Nanobody variants against primosomal replication protein N

Target, bacterial primosomal replication protein N: MTTNRLVLSGTVCKAPKRSVSPAGIPHCQFVLEHRSVQQEAGFQRQAWCRIVVVLSGQASQANTHRLVVGSNLMASGFITQHQTRNGLNQLVLHAEQIEFIDSGDKPHGTLFPSS

Starting nanobody binder, numbered sequentially along the chain: QVQLVESGGGLVQAGGSLRLSCAASGLPSDKYLMAWFRRAPGKEREFVAAILLIGDYTYYADSVKGRFTISRDHAKNTVSLQMNSLRPEDTAVYYCAAKRLTGHVYVEDGNDYDYWGQGTRVTVSA

Structure prediction before any mutation:
Amino acid sequence: MTTNRLVLSGTVCKAPKRSVSPAGIPHCQFVLEHRSVQQEAGFQRQAWCRIVVVLSGQASQANTHRLVVGSNLMASGFITQHQTRNGLNQLVLHAEQIEFIDSGDKPHGTLFPSS
Amino acid sequence: QVQLVESGGGLVQAGGSLRLSCAASGLPSDKYLMAWFRRAPGKEREFVAAILLIGDYTYYADSVKGRFTISRDHAKNTVSLQMNSLRPEDTAVYYCAAKRLTGHVYVEDGNDYDYWGQGTRVTVSA
């Protein structure tokens, strides 16, 4: 078994886009923004990134009703690289699972506010 | 050739209901996404609801979830939009649209749709 697993928490920063493949498979795509402070080689490093997240298939679409800009969630799945229409390379997280983080819940691990 | 004709628009008071219909002709298969869009005066056209004719899977804009229901009649080749709990901000011309599933289709992007009806006006008074 070859491992390809990314787990990332963050905030939805671009509105979800919903699409359908020619085979009739529904997809929901959004952008997740992550911000945290991590330890690296004895130093603190601010970690900031955005990644495209895709939920595919009819069963996964039920979880997307809560997706809006500002939603806090943790996404887990595998990553691929796609070439955009402009020829740029883009990493995509194919989410197998998303978990919403309510404002009253403490997230697992350490999260730092952007401000 | 695909033709779409909307009906059912009119004047209604806030809190009321209307049912829009879209009669579709010339659809050669069930490989279509059909949708309702609307345009309020001075605003850009916006997505309202869609139904995937393969399997009847439905989509709704956040502003209409829980109030509007899209459905279809397989025998008559019509798509309906039941609009409940209407608000003045729902005032618009409502358009039926269709897209053949020949590539990847973005459900809420009106520029992806090939066929459009003439529109039916809905006015919701306070």

All structures and binding effects described here were computed rather than measured and, however plausible, remain predictions.

1. The first variant carried phenylalanine in place of Tyr59, a binder CDR2 residue that lay against target Arg18. It was predicted to bind more tightly than the starting design and became the template, the design on which further substitutions were made and against which they were judged. Phe59 kept the contact with Arg18 and added target Val20 and Pro26, while binder Tyr57 also reached Pro26. Losing the hydroxyl probably let the ring settle closer to these nonpolar side chains.

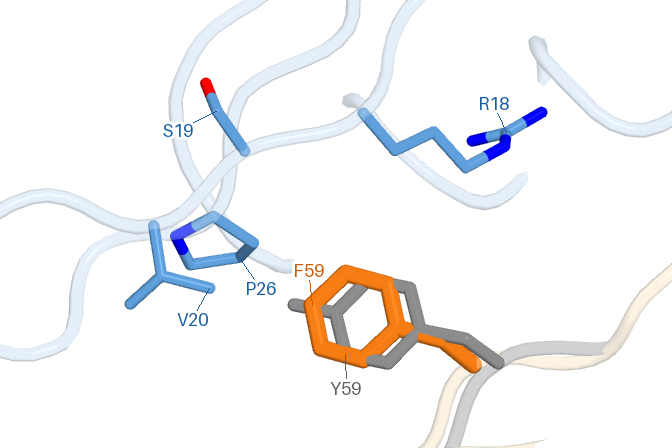
Phenylalanine (new side chain, orange) in place of Tyr59 (old side chain, gray), with target Arg18, Ser19, Val20 and Pro26 in blue. Throughout, dashed lines are the polar contacts of just the one model drawn; the description keeps to bonds found in a majority of the models.

2. Arginine was introduced in place of Lys31, a binder CDR1 residue with no lasting contact with the target. Predicted binding was essentially unchanged, and the template was kept. Arg31 formed a hydrogen bond to the backbone of target Pro22, but such a bond may gain little over those that both groups would otherwise make with water.

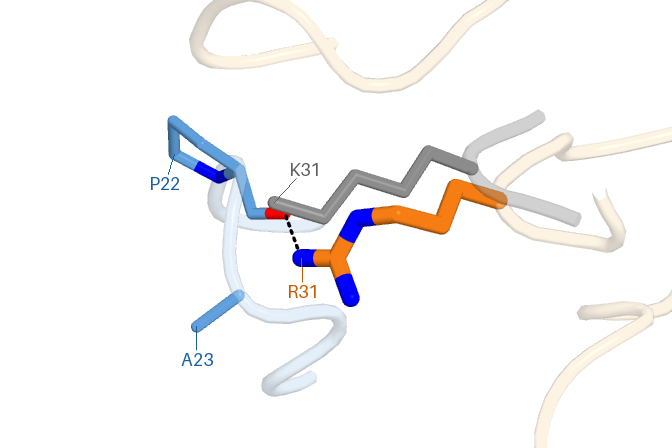
Arginine in place of Lys31, with target Pro22 and Ala23.

3. In the binder's CDR3, tryptophan was put in place of Leu101, which rested on target Val20 and Pro22. By the model, this variant was far less likely to bind, and Leu101 stayed. No reliable arrangement of the complex emerged, so new contacts could not be assigned. The large, rigid indole probably did not fit a space that suited leucine.

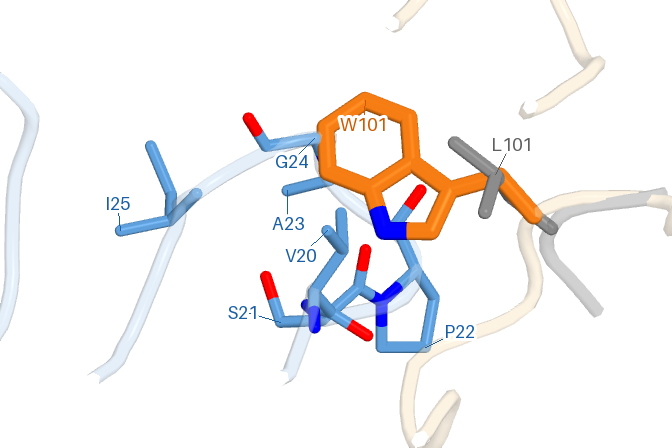
Tryptophan in place of Leu101, superimposed on the template's pose, with target residues Val20 to Ile25.

4. Valine was tested in place of binder Leu101, again altering the side chain that met target Val20 and Pro22. The model rated the variant much less likely to bind, and it was set aside. Its position on the target was uncertain. Valine is nonpolar but shorter and branched nearer the backbone, so this result and that for tryptophan suggested a need for leucine's reach and shape as well as its hydrophobicity.

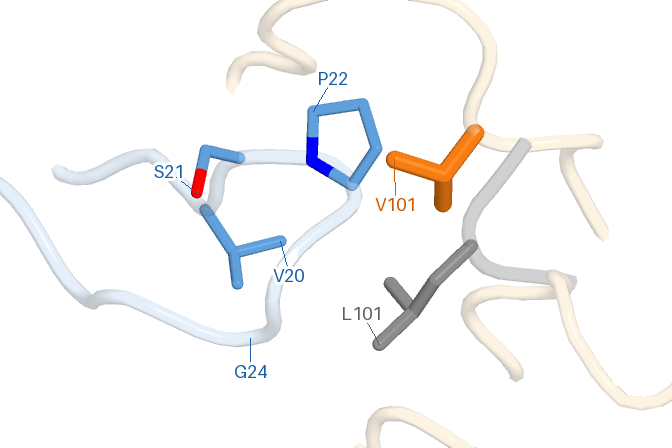
Valine in place of Leu101, with target Val20, Ser21, Pro22 and Gly24.

5. Two substitutions were combined in the binder's CDR3: phenylalanine in place of Gly103 and tyrosine in place of Val107. Gly103 only grazed target Val20, Ser21 and Pro22, whereas Val107 lay against target Arg18 and Ser19 and shared a backbone hydrogen bond with Arg18. The variant was predicted to bind more weakly and was not retained. Phe103 merely brushed Val20 and Pro22, and Tyr107 reproduced the contacts of valine. Elsewhere, binder Leu33 reached Val20, and binder Glu108 met Arg18 and formed a salt bridge with it. However, binder Leu52 lost Val20, and binder Tyr57 lost target Pro26 and Gln61. The added bulk may have tilted CDR2 away from the target, although neither substitution could be singled out.

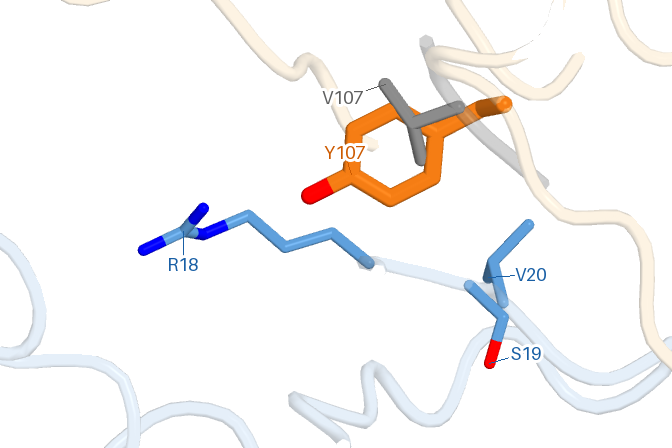
Tyrosine in place of Val107, with target Arg18, Ser19 and Val20.

6. This variant had isoleucine in place of Leu52, a binder CDR2 residue in contact with target Val20. It was predicted to bind more tightly and became the template, with Phe59 carried along. Ile52 held on to Val20 and extended to target Gly24 and Pro26, and binder Leu33 now met Val20 too. Moving the branch point of the side chain, with no change in size, apparently improved the fit to this nonpolar patch.

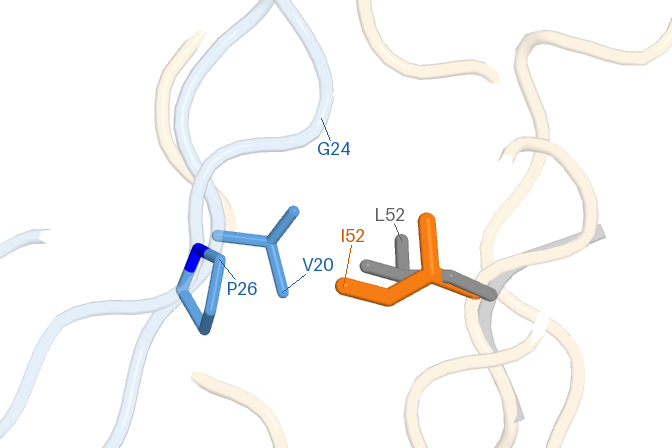
Isoleucine in place of Leu52, with target Val20, Gly24 and Pro26.

7. Tryptophan was introduced in place of Thr102, a binder CDR3 residue that made only glancing contact with target Pro22. Weaker binding was predicted, so threonine was kept. Trp102 likewise only skimmed Pro22, and its large ring added no packing. The contacts did not explain the decline.

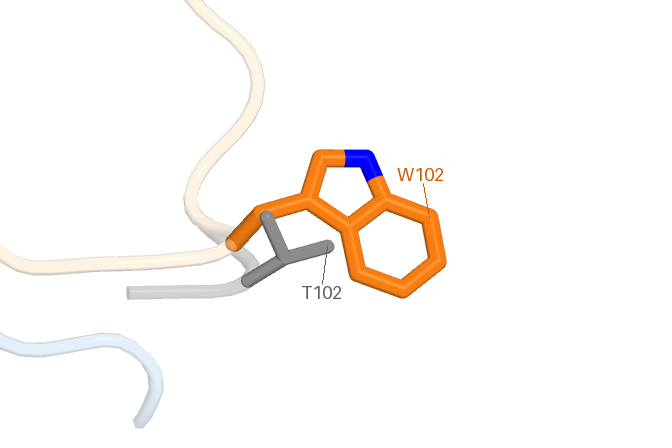
Tryptophan in place of Thr102, with no target residue near enough to be drawn.

8. In the binder's CDR2, glycine was put in place of Asp56, which had no consistent partner on the target. By the model, the variant was about as likely to bind as the template, which remained unchanged. Gly56 found no partner either, suggesting that the side chain and its charge mattered little to the interface.

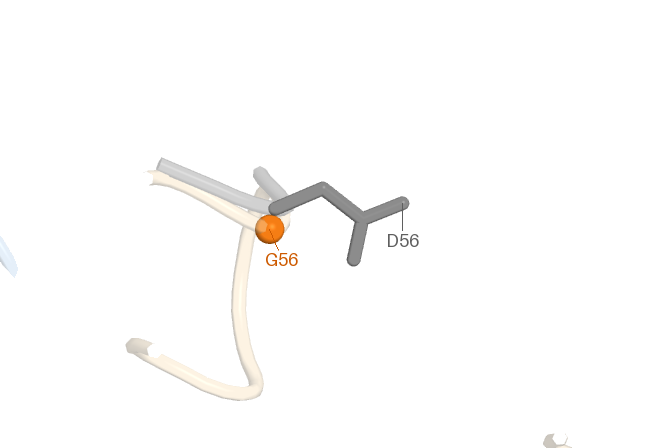
Glycine in place of Asp56, with no target residue within drawing range.

9. Tryptophan was tested in place of Leu33, the binder CDR1 residue that lay against target Val20. Binding became far less likely, by the model, and the substitution was dropped. The variant could not be positioned on the target with any certainty. Binder Ile52, Phe59 and Leu101 also gathered around Val20, which probably left too little room for an indole.

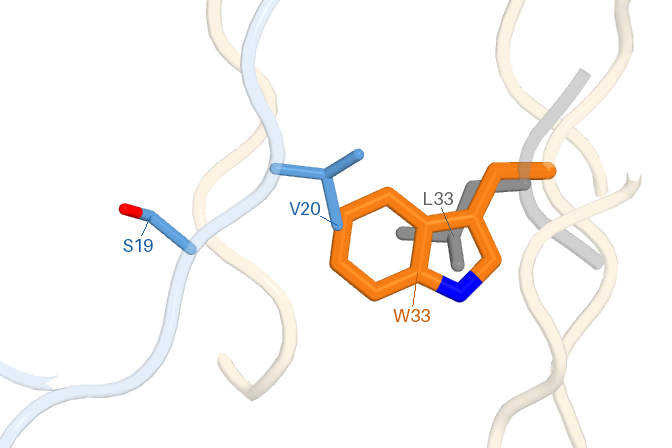
Tryptophan in place of Leu33, superimposed on the template's pose, with target Ser19 and Val20.

10. The next variant carried phenylalanine in place of His104, a binder CDR3 residue that sat against target Ser21 and His27. It was predicted to bind about as tightly as the template and was not carried forward. Phe104 preserved both contacts and added target Pro22. One flat ring could apparently stand in for another here, with no evident benefit from the extra contact.

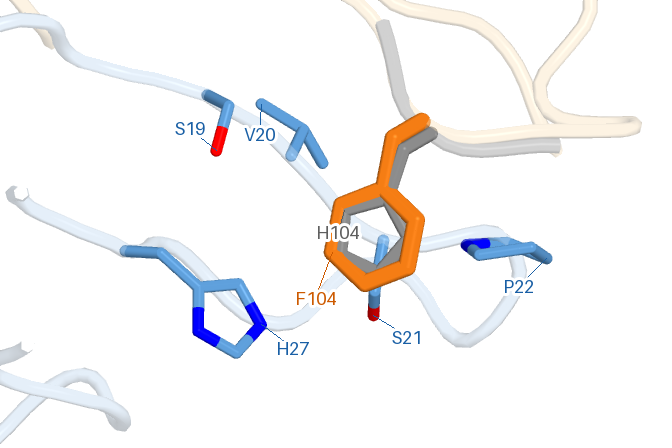
Phenylalanine in place of His104, with target Ser19, Val20, Ser21, Pro22 and His27.

11. Tyrosine was introduced in place of both Leu33 and Ile52 of the binder. Each had touched target Val20, and Ile52 also met target Gly24 and Pro26. The model made this variant far less likely to bind, and the template stood. No dependable structure of the complex was obtained. Two bulky rings with polar tips may have crowded the cluster around Val20, but their separate effects were not resolved.

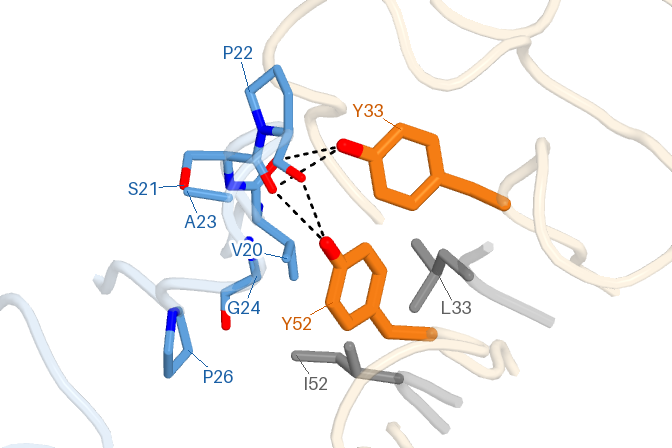
Tyrosine in place of both Leu33 and Ile52, with target residues Val20 to Gly24 and Pro26.

12. Glutamine was put in place of binder His104, whose ring contacted target Ser21 and His27. Predicted binding was neither appreciably tighter nor weaker, and histidine was kept. Gln104 turned instead to target Ser19, lying against it and forming a hydrogen bond. Together with the phenylalanine variant, this suggested a tolerant position where aromatic and polar contacts served about equally well.

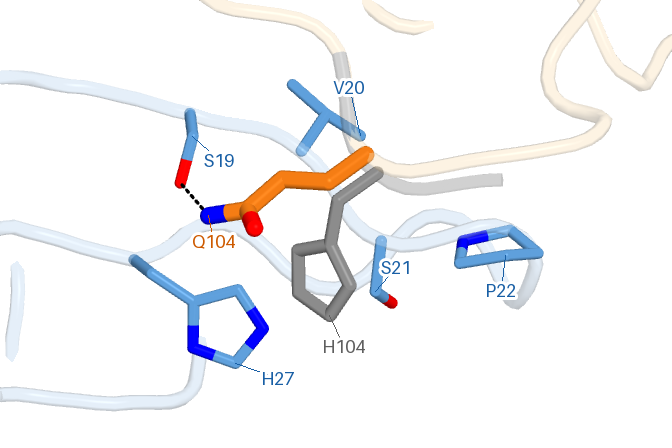
Glutamine in place of His104, with target Ser19, Val20, Ser21, Pro22 and His27.

13. This variant had serine in place of binder Leu33, a packing partner of target Val20. It was predicted to bind much more weakly and was discarded. Ser33 made no persistent contact, binder Ile52 lost target Gly24 and Pro26, and binder Phe59 lost Val20. Binder Val107 gained Val20 and binder Glu108 formed a salt bridge with target Arg18, but these did not compensate. Since both a small polar residue and tryptophan fared poorly, a medium-sized nonpolar side chain seemed necessary to cover Val20 and support the neighbouring CDR2 contacts.

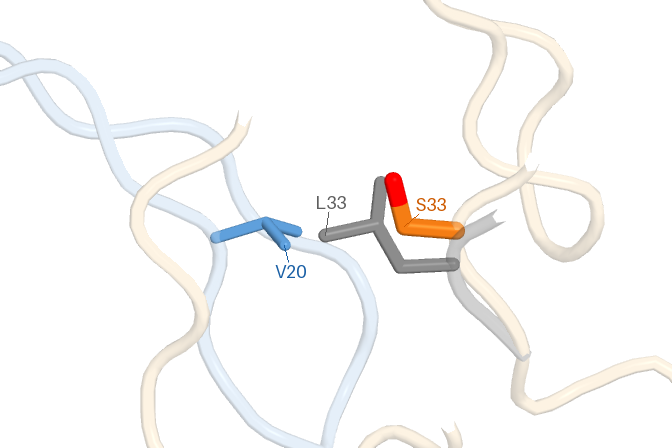
Serine in place of Leu33, with target Val20.

14. Two binder substitutions were made together: threonine in place of Pro28 in CDR1 and alanine in place of Lys99 in CDR3. Neither original residue was in regular contact with the target. Tighter binding was predicted, and both substitutions joined Ile52 and Phe59 in the template. Thr28 and Ala99 also lacked stable target contacts, so the interface offered no direct explanation. An effect on loop shape or charge was possible, but the gain could not be assigned to either substitution.

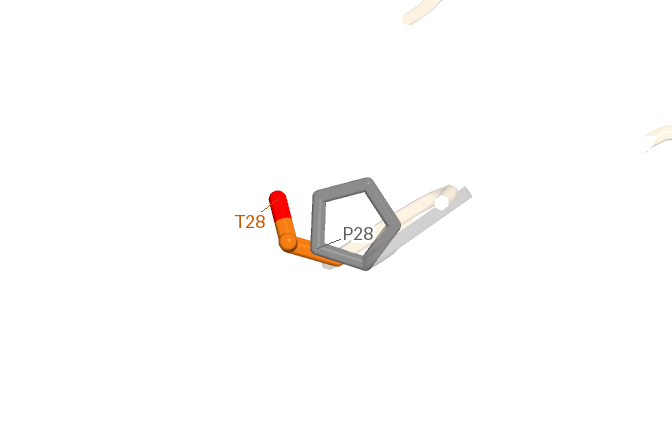
Threonine in place of Pro28, with no target residue close enough to appear.

15. Histidine in place of binder Leu33 was combined with glutamine in place of binder Leu101. Both leucines had rested on target Val20, and Leu101 also on target Pro22. The variant was much less likely to bind, by the model, and neither substitution was adopted. Its placement on the target was too uncertain for contacts to be read. Polar groups would probably be costly to bury against valine and proline side chains, which offer no hydrogen bonds, although the share of each substitution was unknown.

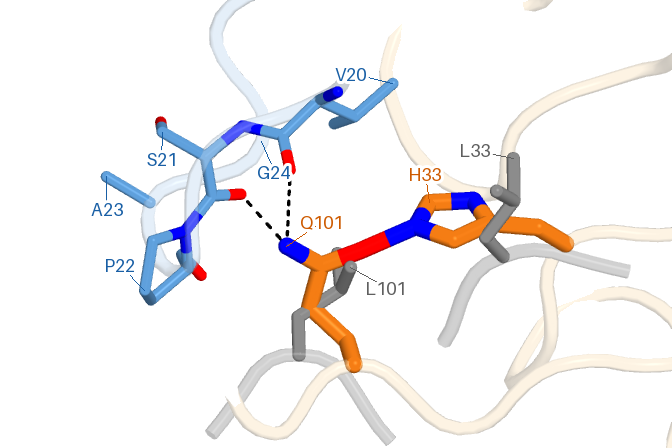
Histidine in place of Leu33 and glutamine in place of Leu101, with target residues Val20 to Gly24.

16. Leucine was tested in place of Tyr57, a binder CDR2 residue that spanned target Pro26 and the target's helical residues Gln58 and Gln61. The variant was predicted to bind more weakly, so tyrosine remained. Leu57 still touched Pro26 and Gln58 but no longer reached Gln61, and binder Ile52 lost target Gly24 and Pro26. The longer aromatic side chain probably bridged strand and helix better and helped to seat the rest of CDR2.

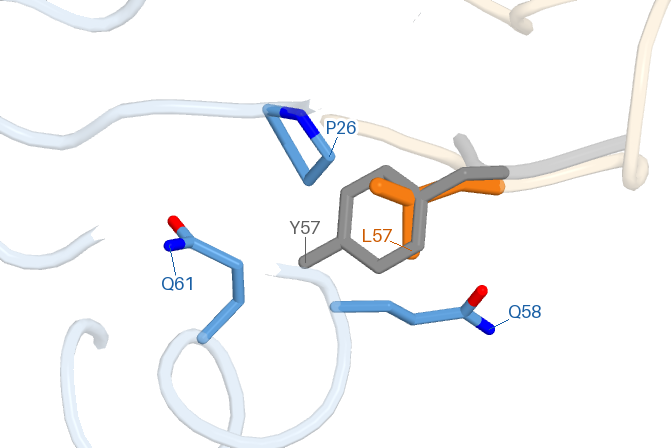
Leucine in place of Tyr57, with target Pro26, Gln58 and Gln61.

17. Aspartate was introduced in place of binder Leu33, which lay against target Val20. By the model, the variant was far less likely to bind, and leucine was retained. No trustworthy binding geometry was found. A carboxylate would be poorly accommodated beside valine, consistent with the inference from tryptophan and serine that this position needed both leucine's size and its nonpolar character.

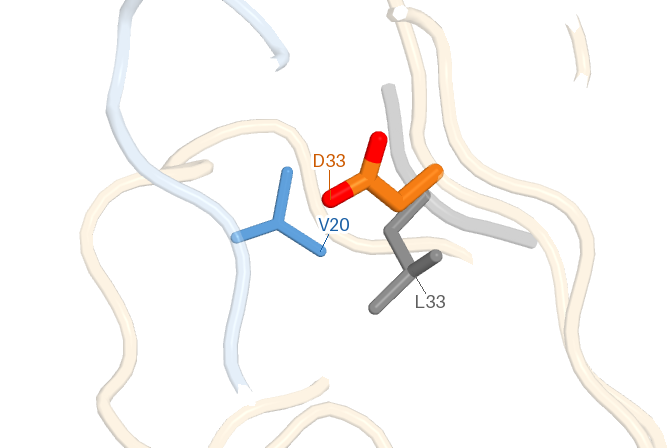
Aspartate in place of Leu33, superimposed on the template's pose, with target Val20.

The best design overall was variant 14: QVQLVESGGGLVQAGGSLRLSCAASGLTSDKYLMAWFRRAPGKEREFVAAIILIGDYTFYADSVKGRFTISRDHAKNTVSLQMNSLRPEDTAVYYCAAARLTGHVYVEDGNDYDYWGQGTRVTVSA

It carried threonine in place of Pro28, isoleucine in place of Leu52, phenylalanine in place of Tyr59 and alanine in place of Lys99. It was predicted to bind far more tightly than the starting design, and its interface was modelled with moderate confidence.

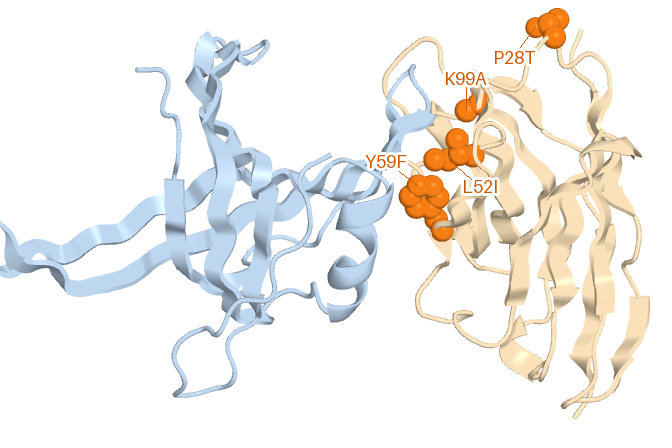
The whole final complex, with the target in pale blue, the binder in pale orange and the side chains that differ from the starting design as orange spheres.

Taken together, the predictions favored a binder that enclosed target Val20 and the nearby Pro22, Gly24 and Pro26 with closely fitting nonpolar side chains: leucine at binder positions 33 and 101, isoleucine at 52 and phenylalanine at 59. Tyrosine was preferred to leucine at 57, where it extended the interface across target Gln58 and Gln61. Along the target strand, binder Val105 and Val107 made backbone hydrogen bonds with Val20 and Arg18, respectively, and binder Tyr106 lay against Lys17 and Ser19, although none of these three was varied alone. Binder Thr28 and Ala99 were favored as a pair, while positions 31, 56 and 104 tolerated the substitutions tried without benefit.

The predictions weighed most heavily against larger, smaller or polar replacements for binder Leu33 and Leu101. They also disfavored aromatic bulk at binder position 102, or at 103 and 107 together, and any trade of the packing around target Val20 and Pro26 for a salt bridge to Arg18.